A leucine on one helix of the target, its hydrocarbon side chain lying close to an arginine and a glutamine, marks this otherwise largely polar site. The target is a nucleic acid-binding protein from Verrucomicrobiales, possibly a single domain of it, and the binder is a nanobody. All structures and binding changes described here were computed, and none was observed in an experiment.

Target sequence: MFILDTNHLRELTDGTVLGEKLRQRILASKTGVVTSIISADESLRGWLALIARAASPERESEAYSRLNETISILGDLVRLPYDLDAAARFQSFRKAGVRIGSKDLKIACIALEYDATVLTRNTRDFAVVPGLKMENWLD

Starting nanobody: QVQLQESGGGLVQPGGSLRLSCAASGSSISIYSMGWYRQAPGKQRELVAAISRVGNTVYADSVKGRFTISRDNAKNTVYLQMNSLKPEDTAVYYCTAMNLAQGASYWGQGTQVTVSS

The two are predicted to dock like this:
């Protein structure tokens, strides 16, 4: 099982050639590809903030279009939950001094619970998480 | 399951225009991300353009400003308007339909586009 990090998910929604290549690779994969509720939260918050600060009707319209794309893609993907087991693992890693951003650590904790490989460009950052498998499908 | 049939290919002079059509049957295209890929002899298949279910478009850099993808869900058809054609655009053009929820990718048989004097 592969789990998209927030950057992989955003590439699918940002209307890029790289995002379309990623779509094709996901569909060609025999292994299931999912995302997390953490990445859904980050993606939606990003567009909502951009809409609230839009300086022109054109920028506002474009931001709503990307929000709509994001909702469409999220509807197509399984979103793994951040449950009590993931939260307990998060607290354990925090106590052990694992230094990575809180959102990325939550994704990693979900991935470890499901024995999933994280798809990320930030392999160096995620490498500090013990036992985590990761790959980069964007570079 | 959806079946895709391309049409509108042919021989055209440099600087000319063509409009490709992709007629779908068996299922509504409204649930698919639709696209055009092309493959020239001896080259890998490459994305030309894509259009999402909500109407957002993507173009390869090599065709931006010259090609326009559109969809008509009511006619169950996708189009590629190709303007200012160059010899480098010579390829077989394939229509695609993709749905991540189904885990499904469908391809047409292709239509030849040849840009030559």
């Amino acid at each position: 099982m592969f789990i998209l990090d927030t950057n992989h998910l955003r590439e699918l929604t940002d209307g890029t050639v790289l995002g379309e290549k990623l779509r094709q690779r996901i569909l060609a994969s025999k292994t299931g590809v999912v995302t997390s509720i953490i990445s859904a939260d980050e993606s939606l918050r990003g567009w909502l903030a951009l809409i609230a600060r839009a300086a022109s009707p054109e920028r506002e319209s474009e931001a709503y279009s990307r929000l709509n794309e994001t909702i469409s893609i999220l509807g197509d993907l399984v979103r793994l939950p951040y449950d009590l087991d993931a939260a307990a693992r998060f607290q354990s890693f925090r106590k052990a001094g694992v230094r990575i951003g809180s959102k990325d650590l939550k994704i990693a904790c979900i991935a470890l619970e499901y024995d999933a490989t994280v798809l990320t460009r930030n392999t160096r950052d995620f490498a500090v998480v013990p036992g985590l498998k990761m790959e980069n499908w964007l570079d | 399951q959806v079946q895709l049939q391309e049409s509108g290919g042919g021989l055209v002079q440099p600087g000319g225009s063509l409009r490709l059509s992709c007629a779908a049957s068996g299922s509504s295209i409204s649930i698919y991300s639709m696209g055009w890929y092309r493959q020239a002899p001896g080259k890998q298949r490459e994305l030309v353009a894509a259009i999402s279910r909500v109407g957002n478009t993507v173009y390869a850099d090599s065709v931006k400003g010259r090609f326009t993808i559109s969809r008509d869900n009511a006619k169950n058809t996708v189009y590629l308007q190709m303007n200012s054609l160059k010899p480098e655009d010579t390829a077989v053009y394939y229509c695609t339909a993709m749905n991540l929820a189904q885990g499904a990718s469908y391809w047409g048989q292709g239509t030849q586009v040849t840009v030559s004097s």

Residues are numbered sequentially along each chain, not by an antibody scheme. That leucine, Leu27, lay with target Arg23 and Gln24 against the nanobody's CDR3, while CDR2 met target residues 15 to 20 and the helix carrying Ser65, Glu69 and Ser72. Every mutation was made in the nanobody and judged against the current lead, initially the starting sequence.

## Design 1: Positions 98 and 105

Met98Ile and Ser105Thr altered two neighbors of target Leu27, the methionine also reaching Arg23 and Gln24. Predicted binding was much weaker. Thr105 hydrogen-bonded to Gln24, but Ile98 lost that residue and binder Leu100 lost target Ile26. Branching near the backbone may have crowded CDR3.

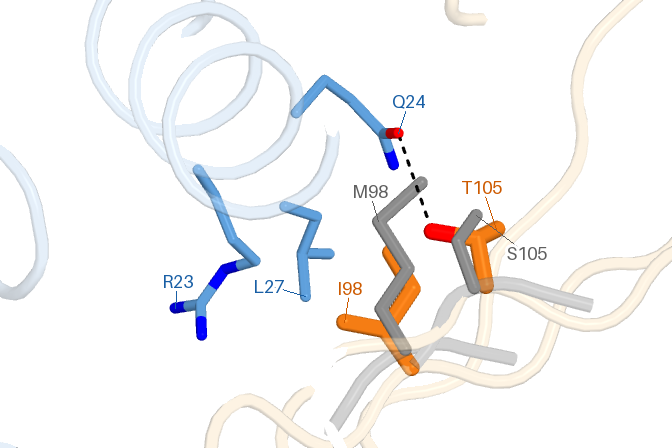
Met98Ile and Ser105Thr near Arg23, Gln24 and Leu27, with old side chains gray, new ones orange and target residues blue. In every panel, a dashed line is a polar contact in that particular model; the text goes by what most predictions agree on, which may be fewer bonds.

## Design 2: Positions 52, 98, 101 and 102

Ser52Thr changed a hydrogen-bond partner of target Glu69, and Ala101Gly a neighbor of Asp76. Met98Ile recurred, along with Gln102Leu at a position without stable contact. The calculation strongly disfavored the set. Thr52 kept the bond, but Ile98 held only Leu27 and Gly101 scarcely reached Asp76, suggesting a looser CDR3 fit.

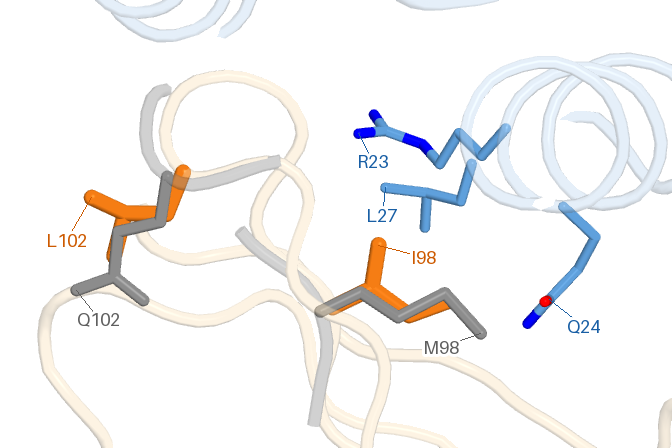
Met98Ile and Gln102Leu with target Arg23, Gln24 and Leu27.

## Design 3: Positions 57, 99, 104 and 105

Thr57Ala, Asn99Leu and Ala104Val replaced residues that grazed target Gly15 or Leu27, while Ser105Trp replaced one resting against Leu27. The design badly underperformed in silico. No reliable binding arrangement emerged, so excess bulk around Leu27 is only a guess at the cause.

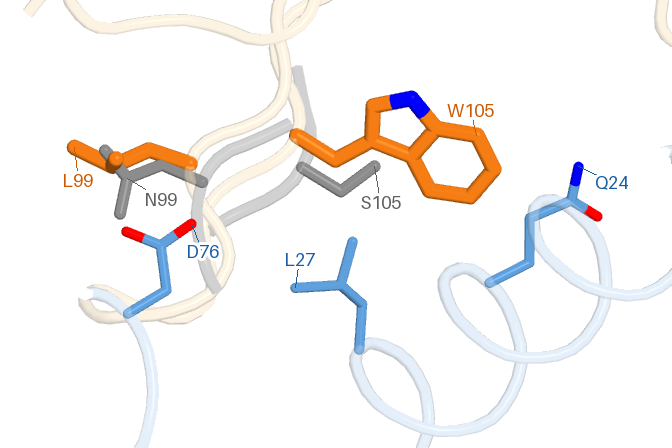
Ser105Trp and Asn99Leu with target Gln24, Leu27 and Asp76.

## Design 4: Positions 52, 54, 56 and 101

Ser52Gly and Asn56Ile removed side chains hydrogen-bonded to target Glu69 and, for Asn56, Ser65. Val54Thr changed a neighbor of Asn68 and Glu69, and Ala101Gly one of Asp76. This was expected to reduce affinity sharply. The nanobody shifted, bringing Ile56 against target Thr16 and Val17, perhaps because CDR2 had lost its polar anchors.

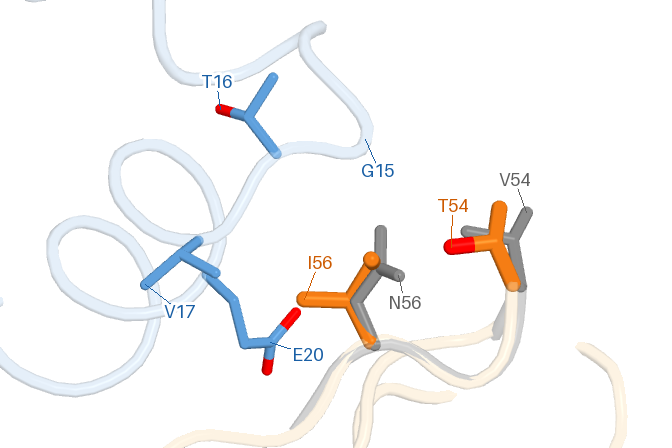
Asn56Ile and Val54Thr near target Gly15, Thr16, Val17 and Glu20, with the old binder laid onto the new pose.

## Design 5: Positions 98 and 102

Met98Phe put a ring where methionine met target Arg23, Gln24 and Leu27, and Gln102Arg changed a residue with no lasting contact. Predicted binding was weaker. Phe98 retained all three neighbors and Arg102 found none, so the contacts do not explain the decline.

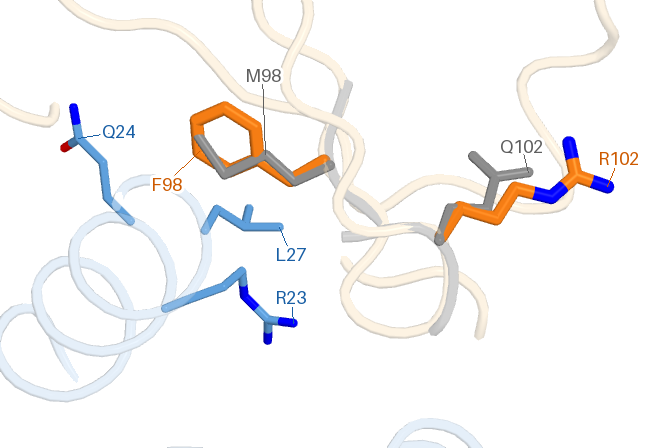
Met98Phe and Gln102Arg with target Arg23, Gln24 and Leu27.

## Design 6: Positions 33, 58, 98 and 104

Val58Ile enlarged a residue nestled against target Gly15, Thr16, Val17 and Glu20. It came with Met98Ile and with Ser33Tyr and Ala104His, at positions that brushed Glu20 and Arg23, and Leu27, respectively. The calculation heavily disfavored them. Tyr33 hydrogen-bonded to Arg23, yet Ile58 kept only Gly15 and Ile98 only Leu27. The added bulk may have pried the surfaces apart.

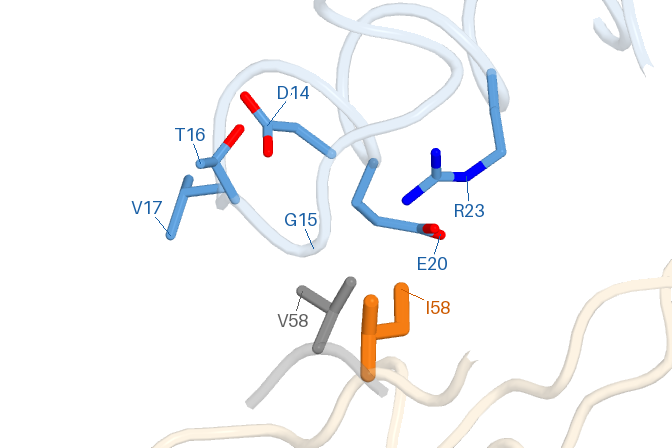
Val58Ile beside target Gly15, Thr16, Val17 and Glu20.

## Design 7: Positions 56 and 103

Asn56Gly removed the amide bonded to target Ser65 and Glu69, while Gly103Asp added a charge at the fringe of Leu27. Predicted binding was essentially unchanged, and the lead was retained. The backbones at 56 and 103 hydrogen-bonded to target Glu69 and Lys30, respectively, possibly offsetting the loss.

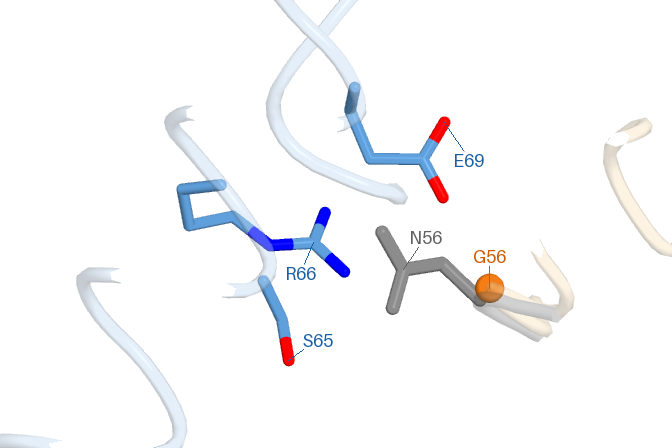
Asn56Gly with target Ser65, Arg66 and Glu69.

## Design 8: Positions 56 and 101

Asn56Arg and Ala101Lys introduced positive charges where asparagine had bonded to target Ser65 and Glu69 and alanine had touched Asp76. The pair was expected to enhance affinity and became the current lead. Arg56 formed a salt bridge with target Glu62, bonded to Ser65 and lay along Glu69 and Arg66, despite the latter's like charge. Lys101 rested against Asp76 without a salt bridge. Both plausibly suited this acidic surface, though their contributions cannot be separated.

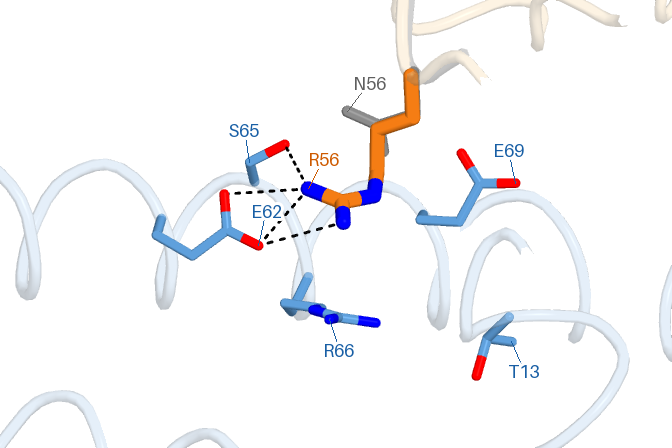
Asn56Arg with target Glu62, Ser65, Arg66 and Glu69.

## Design 9: Positions 53 and 100

Arg53Pro removed hydrogen bonds to target Ser72 and a salt bridge to Asp76. Leu100Asn replaced a side chain lodged among Arg23, Ile26, Leu27 and Asp76. Predicted binding was far weaker. The complex could not be modelled with confidence, and losing either the charged or the hydrophobic anchor might account for it.

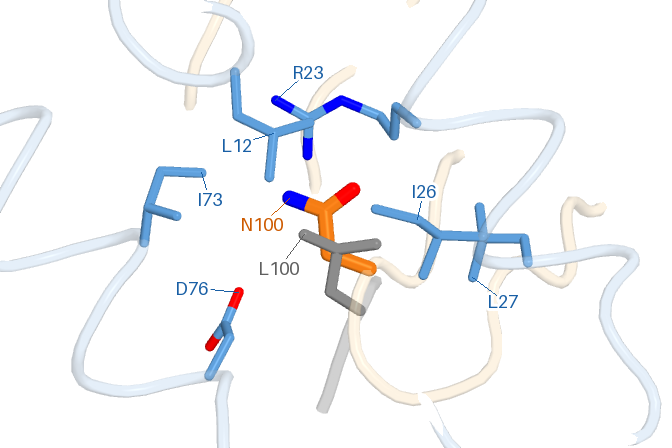
Leu100Asn near target Arg23, Ile26, Leu27 and Asp76, laid onto the earlier design's pose.

## Design 10: Positions 54, 57, 58 and 100

Val54Ile altered the contact with target Asn68 and Glu69, and Thr57Gly a slight one with Gly15. Val58Arg and Leu100Gln put polar groups where hydrocarbon had met the Val17 and Ile26 patches. The design fell far short of the lead in silico. Its placement was uncertain, but burying polar groups would probably be costly at either patch.

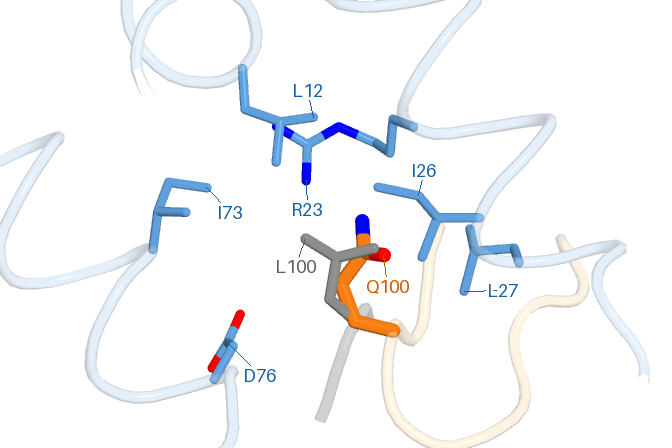
Leu100Gln near target Arg23, Ile26 and Leu27, laid onto the earlier design's pose.

## Design 11: Positions 53, 58, 103 and 104

Arg53Ser shortened the partner of target Ser72 and Asp76, and Val58Ile revisited the patch around Val17. Gly103Thr and Ala104Ser changed marginal neighbors of Leu27. A large reduction in affinity was expected. Ser53 only skimmed Ser72, leaving no salt bridge, and Ile58 lost Thr16 and Val17. Both losses likely mattered.

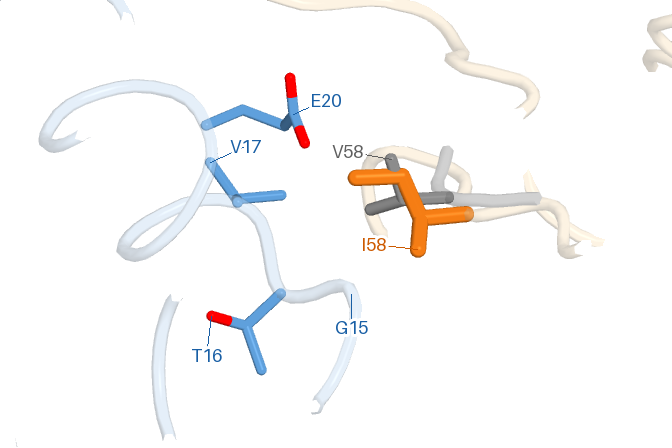
Val58Ile with target Gly15, Thr16, Val17 and Glu20.

## Design 12: Positions 56 and 57

Arg56His replaced the residue bonded to target Glu62 and Ser65, and Thr57Ile one that grazed Gly15. The pair was strongly disfavored by the calculation. His56 touched Gly15, Arg66 and Glu69 but made neither bond, and Ile57 had no stable partner. Shorter and mostly uncharged, histidine seemed a poor match for Glu62.

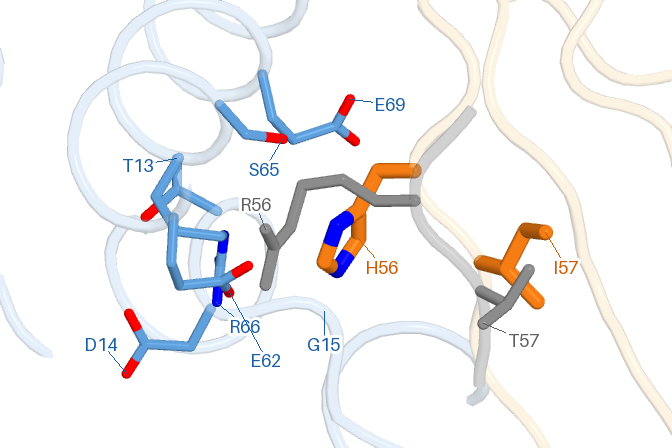
Arg56His and Thr57Ile with target Gly15, Glu62, Ser65, Arg66 and Glu69.

## Design 13: Positions 54, 100, 103 and 104

Leu100Ser shrank the side chain against target Arg23, Ile26, Leu27 and Asp76. Val54Ile changed the neighbor of Asn68 and Glu69, while Gly103Ser and Ala104Gly lay at the edge of Leu27. Predicted binding weakened greatly. The nanobody docked differently, with Ser100 bonded to the Asp76 backbone and the other three detached, consistent with a lost hydrophobic anchor.

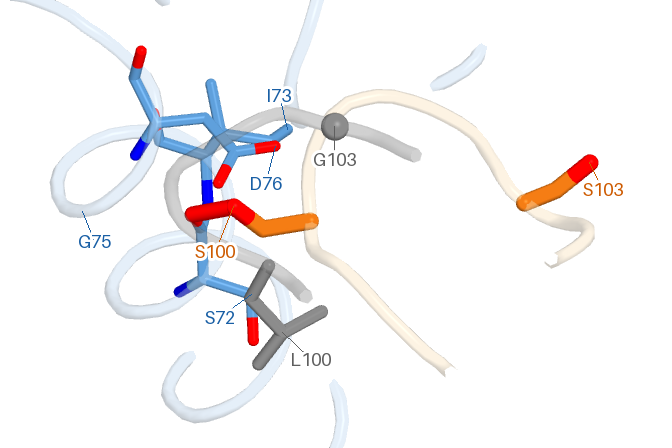
Leu100Ser and Gly103Ser near target Ser72, Ile73 and Asp76, with the old binder laid onto the new pose.

## Design 14: Positions 33, 53, 54 and 105

Arg53Lys exchanged the base paired with target Ser72 and Asp76, and Val54Leu lengthened the neighbor of Asn68 and Glu69. Ser33Thr and Ser105Ala changed residues then only brushing Glu20 and Arg23, and Leu27, respectively. The design outperformed the lead in silico and replaced it. Lys53 kept the salt bridge and a bond to Ser72, and Leu54 kept both neighbors. Thr33 settled against Arg23 and Ala105 against Leu27, although binder Leu100 lost Asp76. Modest gains in nonpolar contact may together explain the result.

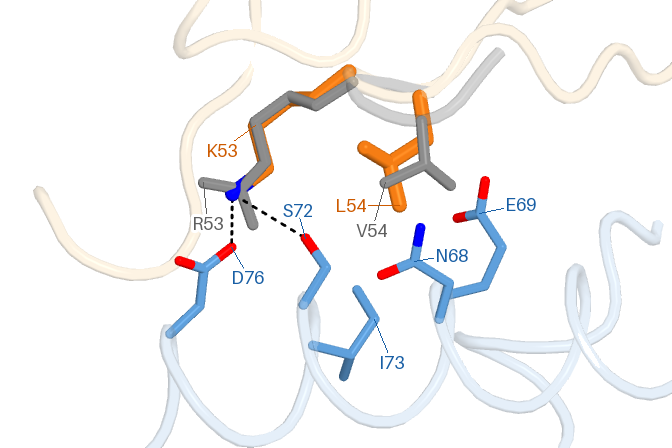
Arg53Lys and Val54Leu with target Asn68, Glu69, Ser72 and Asp76.

## Design 15: Positions 52, 54, 56 and 100

Ser52Asn and Leu54Asp altered two partners of target Glu69. Arg56Ala removed the bridge to Glu62, and Leu100Gly the side chain against Arg23, Ile26 and Leu27. Predicted binding was much weaker. No dependable complex was found, perhaps because two anchors vanished while an acid arrived beside Glu69.

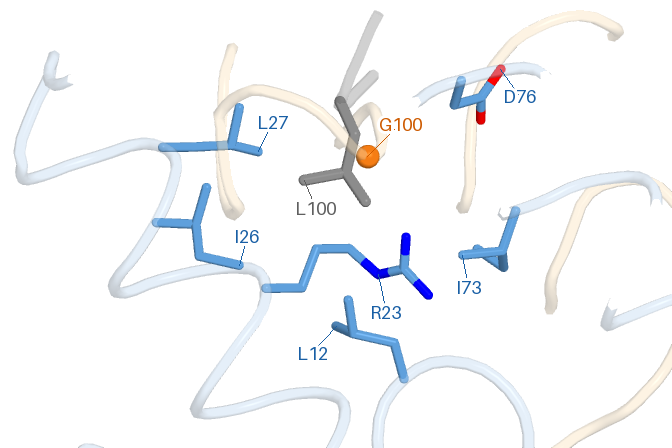
Leu100Gly near target Arg23, Ile26 and Leu27, laid onto the earlier design's pose.

## Design 16: Positions 98 and 100

Met98Ile and Leu100Gly changed the two residues that jointly covered target Arg23, Gln24, Ile26 and Leu27. The calculation disfavored them by a wide margin. It gave no trustworthy pose, suggesting that the unaltered CDR2 could not compensate.

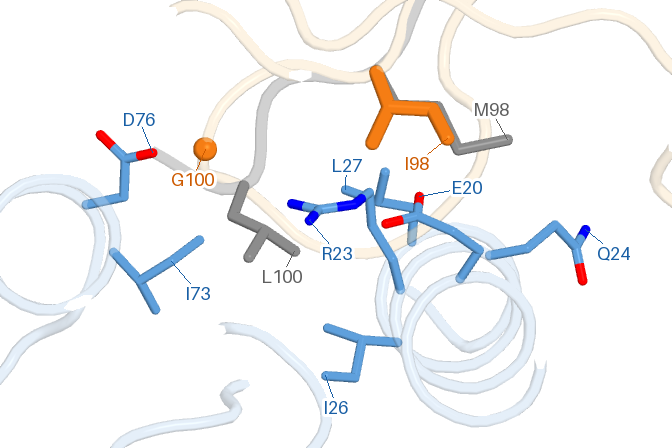
Leu100Gly and Met98Ile near target Arg23, Gln24, Ile26 and Leu27, laid onto the earlier design's pose.

## Design 17: Positions 98 and 101

Met98Ile again replaced the neighbor of target Arg23, Gln24 and Leu27, now with Lys101Gly beside Asp76. This was expected to reduce affinity severely. Ile98 missed Gln24, Gly101 hardly met Asp76, and binder Thr33 and Ala105 lost their contacts. Isoleucine probably lacked methionine's reach, though the lost lysine may share responsibility.

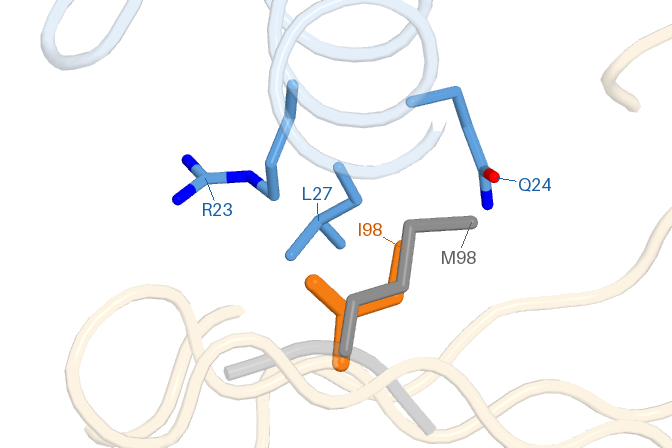
Met98Ile with target Arg23, Gln24 and Leu27.

## Design 18: Positions 33 and 103

Thr33Val swapped a hydroxyl for a methyl against target Arg23, and Gly103Ser changed a glancing neighbor of Leu27. The design was about level with the lead in silico and was not carried forward. Both contacts persisted, suggesting that shape mattered more than the hydroxyl at 33.

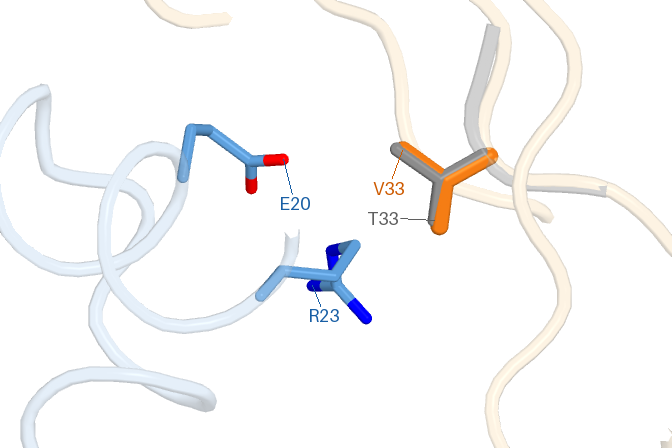
Thr33Val with target Glu20 and Arg23.

## The resulting nanobody

Design 14 was the best overall, carrying Ser33Thr, Arg53Lys, Val54Leu, Asn56Arg, Ala101Lys and Ser105Ala. Its interface was modelled with confidence, and its predicted binding was stronger than the starting nanobody's.

Final sequence: QVQLQESGGGLVQPGGSLRLSCAASGSSISIYTMGWYRQAPGKQRELVAAISKLGRTVYADSVKGRFTISRDNAKNTVYLQMNSLKPEDTAVYYCTAMNLKQGAAYWGQGTQVTVSS

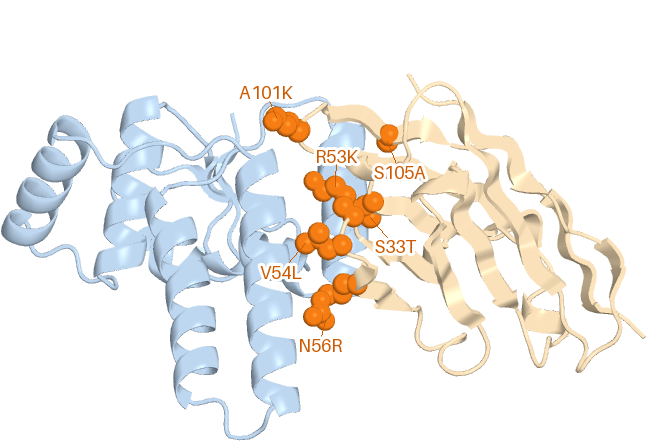
The final complex, with the target pale blue, the binder pale orange and side chains that differ from the start as orange spheres.

## What the target asks of a binder

Because mutations always came in groups, preferences at single positions remain inferences. Around target Arg23, Ile26 and Leu27, the predictions favor the binder's nonpolar Met98 and Leu100, flanked by small residues at 33 and 105. Valine at 58 appears to fit the patch around target Val17.

Along the acidic helix, they favor long, positive binder side chains: arginine at 56 for target Glu62, lysine or arginine at 53 for Ser72 and Asp76, and lysine at 101 beside Asp76. Binder Ser52 supplies a hydrogen bond to target Glu69, with leucine or valine alongside at 54.

The predictions argue against isoleucine at binder position 98, polar residues or glycine at 100, larger residues at 58, glycine at 101 and loss of the charge at 53. Every design containing one of these was strongly disfavored, even when it gained a hydrogen bond elsewhere.